The target is a bacterial protein containing a winged helix-turn-helix domain. The site spans helices, strands and their connecting loops, and the binder is an antibody Fv.

Target sequence: MMERKPPIVTGQCAEVLSLIRQHQPILSFVLTAEHAIPEAAARVHNLRAKGYNIVTTIHQTVVFRGVERHNVASYSLDTPAWPRPGFFESDREDANG

Starting binder: VH: QVQLVQSGAEVKKPGASVKVSCKASGYTFTYHLINWMRQAPGQGLEWMGWIDPEDGKTTYADKFQGRVTFTLDTSISTAYMELSRLRSDDTAVYYCARLDMYSVAFTYEKWGQGTLVTVSS VL: DVVMTQSPLSLPVTLGQPASISCRSSQSLVDSKGLNNLHWYLQKPGQSPQLLIYLASKLKWGVPDRFSGSGSGTDFTLKISRVEAEDVGVYYCMQHSFGRTTFGQGTKLEIK

Binder residues are prefixed H: (heavy) or L: (light) and numbered sequentially along each chain; target residues have no prefix. All structures and binding outcomes here are computed, not measured. Each mutant is compared with its parent, the best design so far.

## Mutant 1

Problem: Does the L:Lys33Asn mutant gain or lose affinity?

Solution: It gains greatly in predicted affinity and becomes the parent. In CDR-L1, lysine rests against His59, whereas asparagine hydrogen-bonds to the Thr61 backbone. A short, neutral polar group seems to suit this strand.

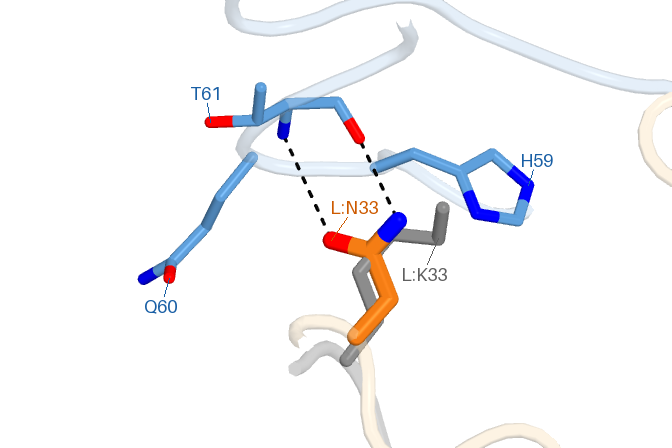
L:Lys33Asn, old side chain gray and new orange, with target His59, Gln60 and Thr61 in blue. Here and below, any dashes link polar atoms that lie close in one sampled model; only those that persist from model to model count as bonds in the text.

## Mutant 2

Problem: What does H:Tyr102Ile/H:Ser103Asn do to the interaction?

Solution: It loosens the modelled interaction severely. In the parent's CDR-H3, tyrosine contacts His23, Val30, Glu34 and His35, while serine hydrogen-bonds to the His23 and Pro25 backbone. The mutant cannot be placed reliably, so its contacts are unknown.

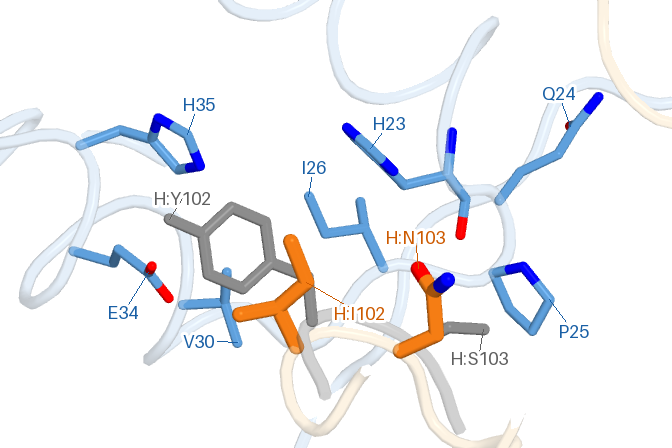
H:Tyr102Ile/H:Ser103Asn with target His23, Pro25, Val30 and His35.

## Mutant 3

Problem: What is the expected outcome of H:Asp100Glu/L:Leu55Val?

Solution: Much diminished binding is expected. The aspartate hydrogen-bonds to His23 and the leucine lies against Pro25. Changing their lengths may spoil the fit, but no dependable structure confirms this.

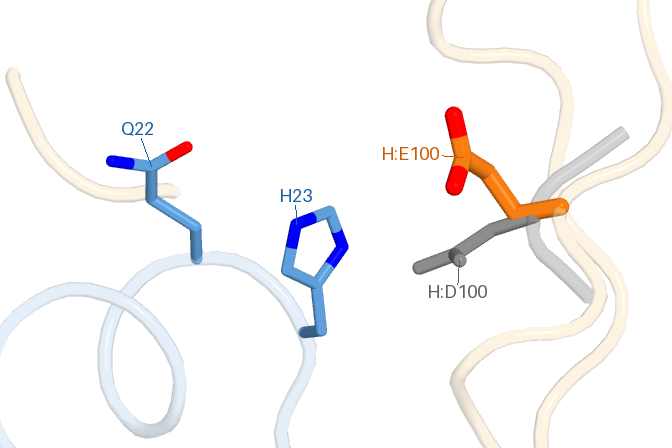
H:Asp100Glu with target Gln22 and His23.

## Mutant 4

Problem: Is binding impaired by H:Arg98Ser/H:Glu109Arg?

Solution: No, predicted binding is enhanced, and both mutations are kept. The original residues only graze the target. Serine makes no lasting contact, but H:Arg109 lies along Gln22 and His23 and hydrogen-bonds to the Gln22 backbone. That may help, though neither mutation is tested alone.

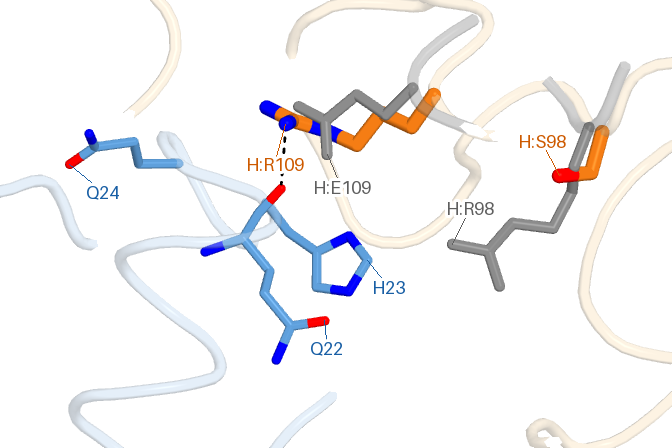
H:Arg98Ser/H:Glu109Arg with target Gln22, His23 and Gln24.

## Mutant 5

Problem: What does H:Asp52Glu/L:Leu55Ile/L:Trp61Asp do to affinity?

Solution: It lowers computed affinity sharply. Isoleucine still meets Pro25, but glutamate loses H:Asp52's salt bridge to Arg65. Tryptophan covers Arg21, Leu77 and Ala81, whereas the small aspartate only brushes Arg21. Either loss could matter.

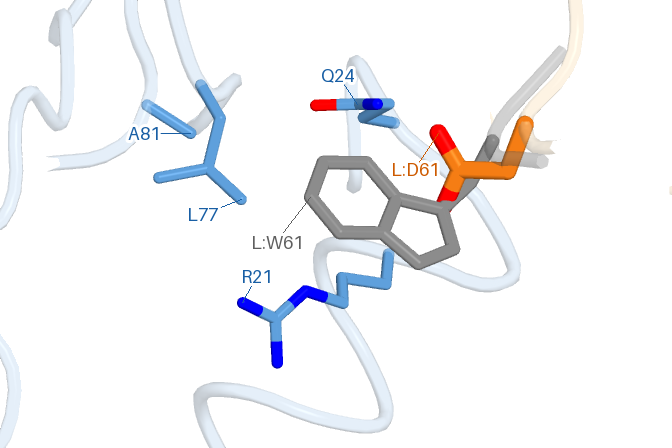
L:Trp61Asp with target Arg21, Leu77 and Ala81.

## Mutant 6

Problem: What do you predict for target engagement with L:Lys60Asp?

Solution: Essentially no change is predicted, and the parent stays. Lysine has no stable target partner, while aspartate hydrogen-bonds to Gln24. The new bond may merely repay the cost of displacing water.

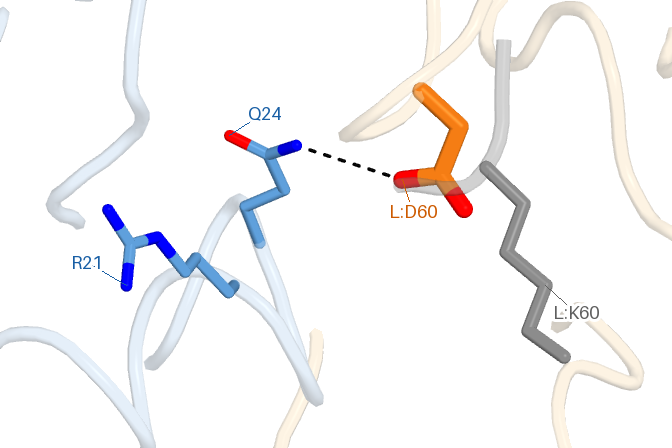
L:Lys60Asp with target Arg21 and Gln24.

## Mutant 7

Problem: Does H:Tyr31Asp/H:Phe106Lys/L:Tyr54Leu gain or lose affinity?

Solution: It gains predicted affinity, and all three mutations carry forward. H:Asp31 keeps a backbone hydrogen bond to Arg65 but gives up packing against Val30, Glu34 and Phe64, and brings like charge near Glu34. H:Lys106 loses a faint Val63 contact, and L:Leu54 only skims Gln24 and Pro25, where tyrosine packed.

These losses do not explain the gain. It may be indirect, since L:Lys58 now meets Gln24 and hydrogen-bonds to the Leu77 backbone.

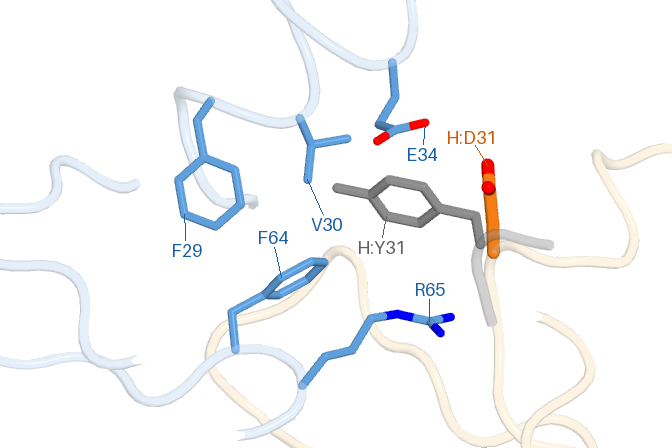
H:Tyr31Asp with target Val30, Glu34, Phe64 and Arg65.

## Mutant 8

Problem: What does H:Asp31Glu/H:Ser103Arg do to the interaction?

Solution: It loosens the predicted interaction drastically, leaving no trustworthy structure. Glutamate retains the charge that sat near Glu34, and arginine may be too bulky where serine bonds to the target backbone.

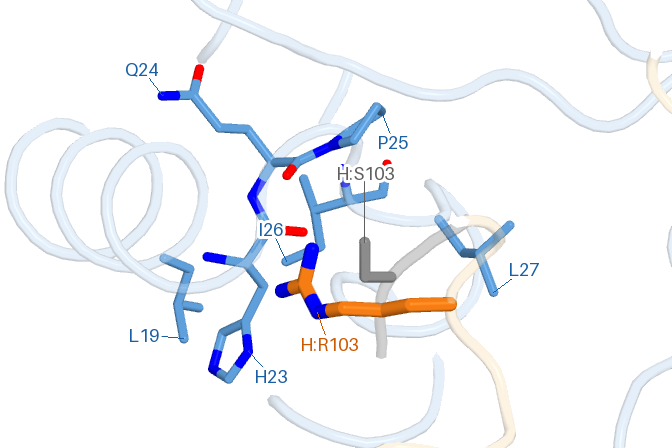
H:Ser103Arg, laid onto the parent's pose, with target His23, Pro25 and Leu27.

## Mutant 9

Problem: What is the expected outcome of H:Asp31Glu/H:Glu54Gly/L:Leu55Tyr?

Solution: Diminished binding is expected. Tyrosine maintains the Pro25 contact, but glycine forfeits a salt bridge to Arg65, and H:Glu31, still near Glu34, lacks the backbone bond to Arg65. A poorer hold on that arginine is a plausible cause.

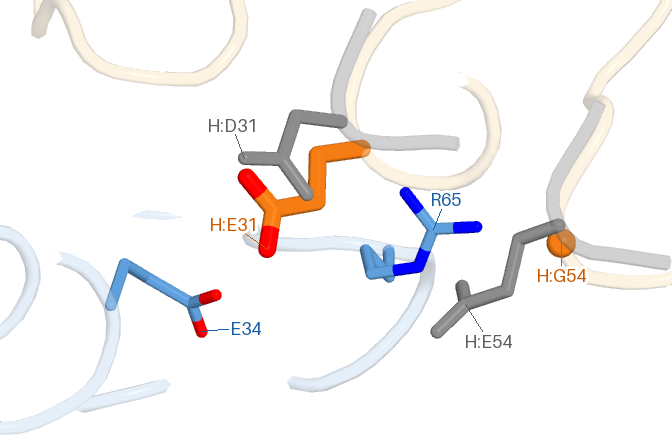
H:Asp31Glu/H:Glu54Gly with target Glu34 and Arg65.

## Mutant 10

Problem: Is binding impaired by L:Asn33Ser?

Solution: No, modelled binding is preserved, though the parent keeps asparagine. Both residues touch His59. Serine trades hydrogen bonds with the Gln60 and Thr61 backbone for one with His59, apparently an even exchange.

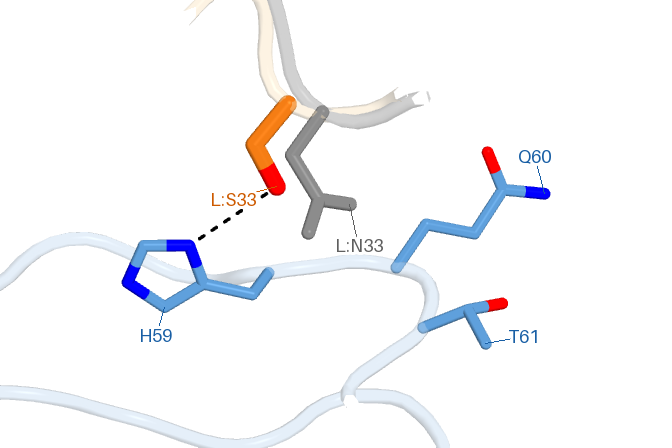
L:Asn33Ser with target His59, Gln60 and Thr61.

## Mutant 11

Problem: What does H:Arg109Lys do to affinity?

Solution: Nothing meaningful; predicted affinity holds steady, and arginine stays. Lysine loses the packing against Gln22 and His23 but still bonds to the Gln22 backbone, suggesting that a long, positive hydrogen-bond donor suffices.

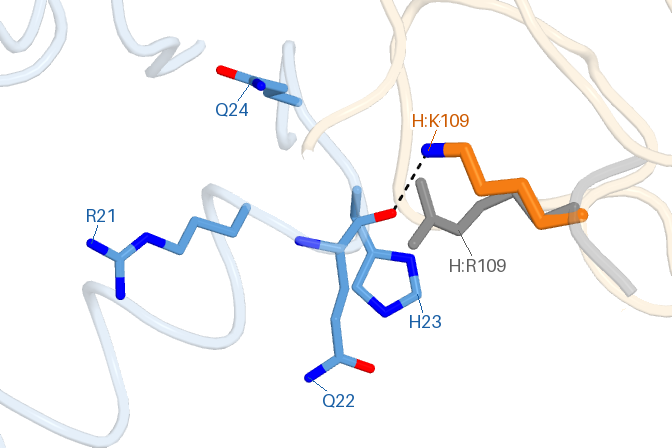
H:Arg109Lys with target Gln22 and His23.

## Mutant 12

Problem: What do you predict for engagement with H:Tyr102Leu/H:Ser103Leu/L:Leu54Thr?

Solution: Far weaker engagement is predicted. H:Leu102 meets Glu34 and Phe64, abandoning tyrosine's contacts with His23, Leu27, Val30 and His35. H:Leu103 touches His23 but cannot supply serine's hydrogen bonds, and H:Asp100 loses His23. L:Thr54 remains peripheral, so a disrupted CDR-H3 fit seems the likelier cause.

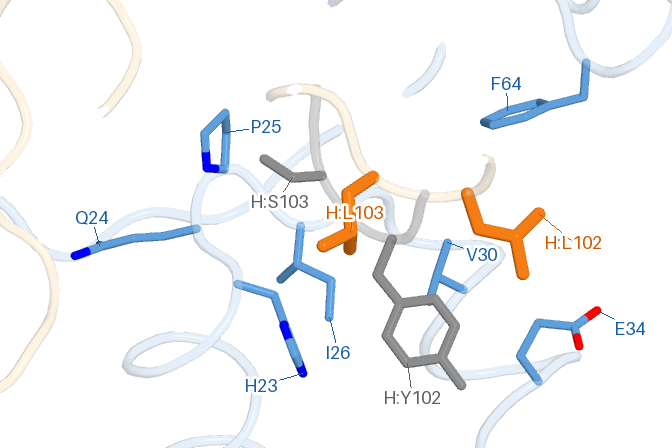
H:Tyr102Leu/H:Ser103Leu with target His23, Pro25, Glu34 and Phe64.

## Mutant 13

Problem: Does H:Arg109Lys/L:Asn33Val/L:Lys58Gly gain or lose affinity?

Solution: It loses heavily in computed affinity. Valine touches His59 but lacks asparagine's hydrogen bonds. Glycine removes the contacts with Gln24 and Leu77, and L:Trp61 slips off Leu77 and Ala81. H:Arg109Lys keeps its Gln22 bond and is neutral alone, which points toward the light-chain pair.

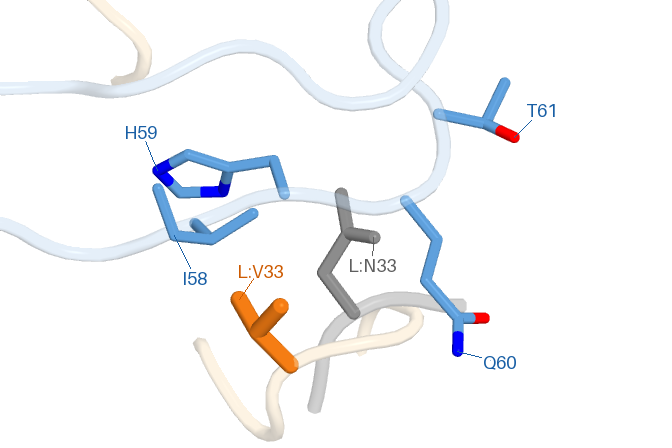
L:Asn33Val with target His59, Gln60 and Thr61.

## Mutant 14

Problem: What does H:Asp100Ser/H:Met101Lys do to the interaction?

Solution: It greatly loosens the predicted interaction. The carboxylate that bonds to His23 disappears, and a positive charge replaces a methionine lying loosely near Leu27, Phe64 and Arg65. Both could hurt, but the complex is too uncertain to tell.

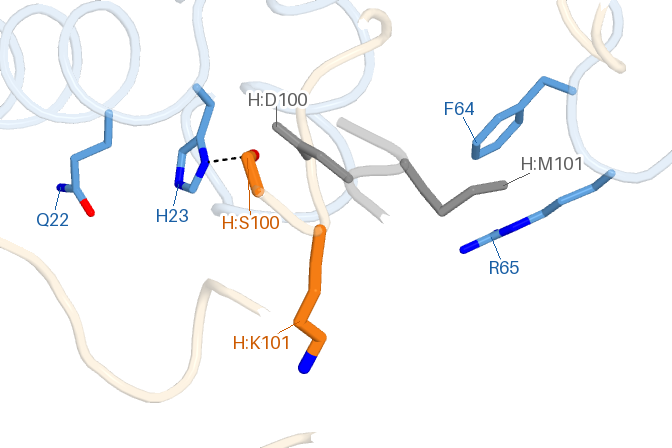
H:Asp100Ser/H:Met101Lys with target His23, Phe64 and Arg65.

## Mutant 15

Problem: What is the expected outcome of H:Asp31Asn/H:Ser103Asn/L:Trp61Glu?

Solution: Binding is expected to diminish. H:Asn31 bonds to Glu34 instead of Arg65, and L:Glu61 retains only Arg21 among tryptophan's partners. H:Asn103 preserves serine's hydrogen bonds, yet H:Asp100 and H:Tyr102 both lose His23. The losses apparently outweigh new contacts with Phe29, Phe64 and Arg65 from CDR-H3.

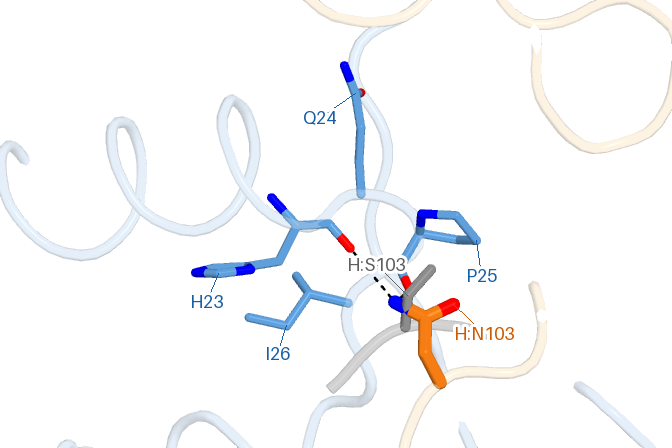
H:Ser103Asn with target His23 and Pro25.

## Mutant 16

Problem: Is binding impaired by H:Asp31Tyr/H:Lys106Pro/L:Asn33Asp?

Solution: Yes, predicted binding is badly impaired. Tyrosine, tolerated in earlier parents, regains packing against Glu34 and Phe64. L:Asp33 keeps the backbone bond with Gln60 but loses that with Thr61. Proline, like lysine, makes no steady contact, though it might distort CDR-H3. The contacts alone do not explain so large a drop.

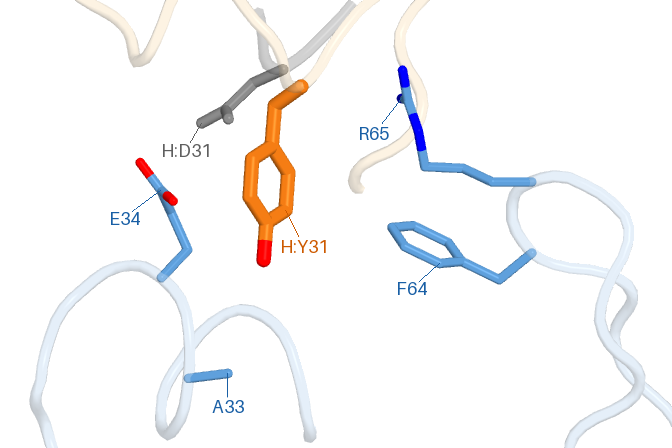
H:Asp31Tyr with target Glu34, Phe64 and Arg65.

## Mutant 17

Problem: What does H:Glu54Gln/H:Ser103Tyr/L:Lys58Tyr do to affinity?

Solution: It lowers modelled affinity steeply, and no credible arrangement emerges. Glutamine cannot form the Arg65 salt bridge, while the rings may crowd serine's place beside Pro25 and disturb lysine's bond to Leu77.

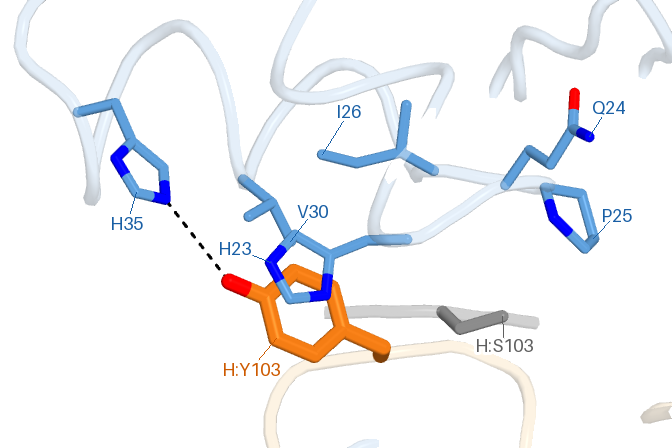
H:Ser103Tyr with target His23, Gln24 and Pro25.

## Mutant 18

Problem: What do you predict for engagement with H:Ser103Val/H:Arg109Tyr?

Solution: Much weaker engagement is predicted. Both parent side chains hydrogen-bond to the target backbone, serine at His23 and Pro25 and arginine at Gln22. Valine lacks a hydroxyl and tyrosine lacks arginine's flexible reach, although their actual contacts cannot be reliably modelled.

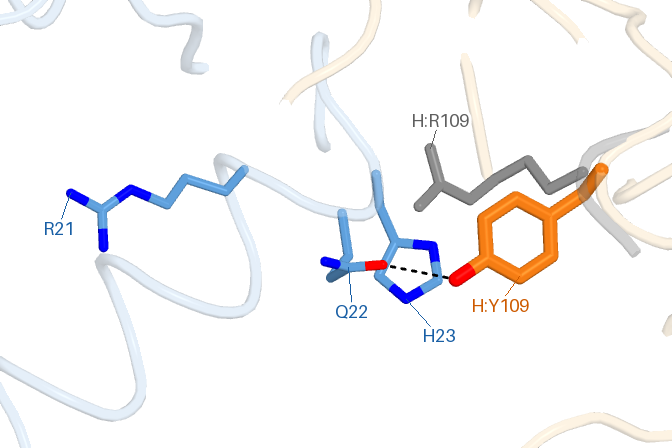
H:Arg109Tyr with target Arg21, Gln22 and His23.

## What the target wants

The best design is mutant 7, predicted to bind far better than the start. It carries H:Tyr31Asp/H:Arg98Ser/H:Phe106Lys/H:Glu109Arg/L:Lys33Asn/L:Tyr54Leu.

Final binder: VH: QVQLVQSGAEVKKPGASVKVSCKASGYTFTDHLINWMRQAPGQGLEWMGWIDPEDGKTTYADKFQGRVTFTLDTSISTAYMELSRLRSDDTAVYYCASLDMYSVAKTYRKWGQGTLVTVSS VL: DVVMTQSPLSLPVTLGQPASISCRSSQSLVDSNGLNNLHWYLQKPGQSPQLLILLASKLKWGVPDRFSGSGSGTDFTLKISRVEAEDVGVYYCMQHSFGRTTFGQGTKLEIK

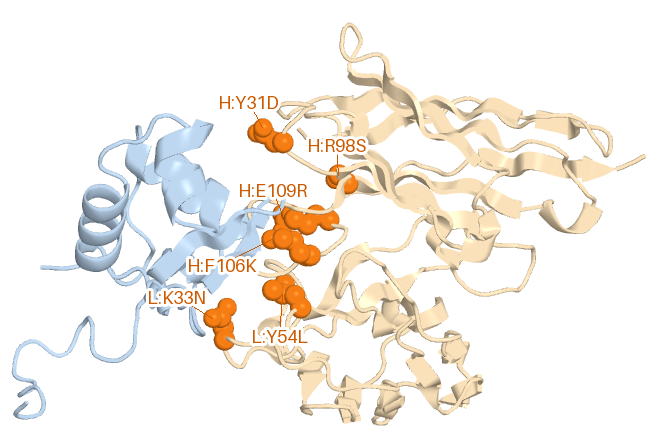
The final complex, target pale blue and binder pale orange, with side chains that differ from the start as orange spheres.

The predictions favor a CDR-H3 fitted to the stretch from Gln22 to Leu27: H:Asp100 bonding to His23, aromatic H:Tyr102 against Val30 and His35, small polar H:Ser103 and hydrophobic H:Val104 at Pro25, and arginine or lysine at H:109. Around this core, they favor acidic H:Asp52 and H:Glu54 at Arg65, asparagine or serine at L:33, L:Leu55 against Pro25, L:Lys58 reaching the Leu77 backbone, and the broad ring of L:Trp61 over Arg21, Leu77 and Ala81.

They disfavor aliphatic residues at H:102, bulky or nonpolar ones at H:103, acids at L:61, lysine at L:33, and replacing the acids that meet His23 and Arg65. Most of these warnings rest on combined mutations, so individual blame remains an inference.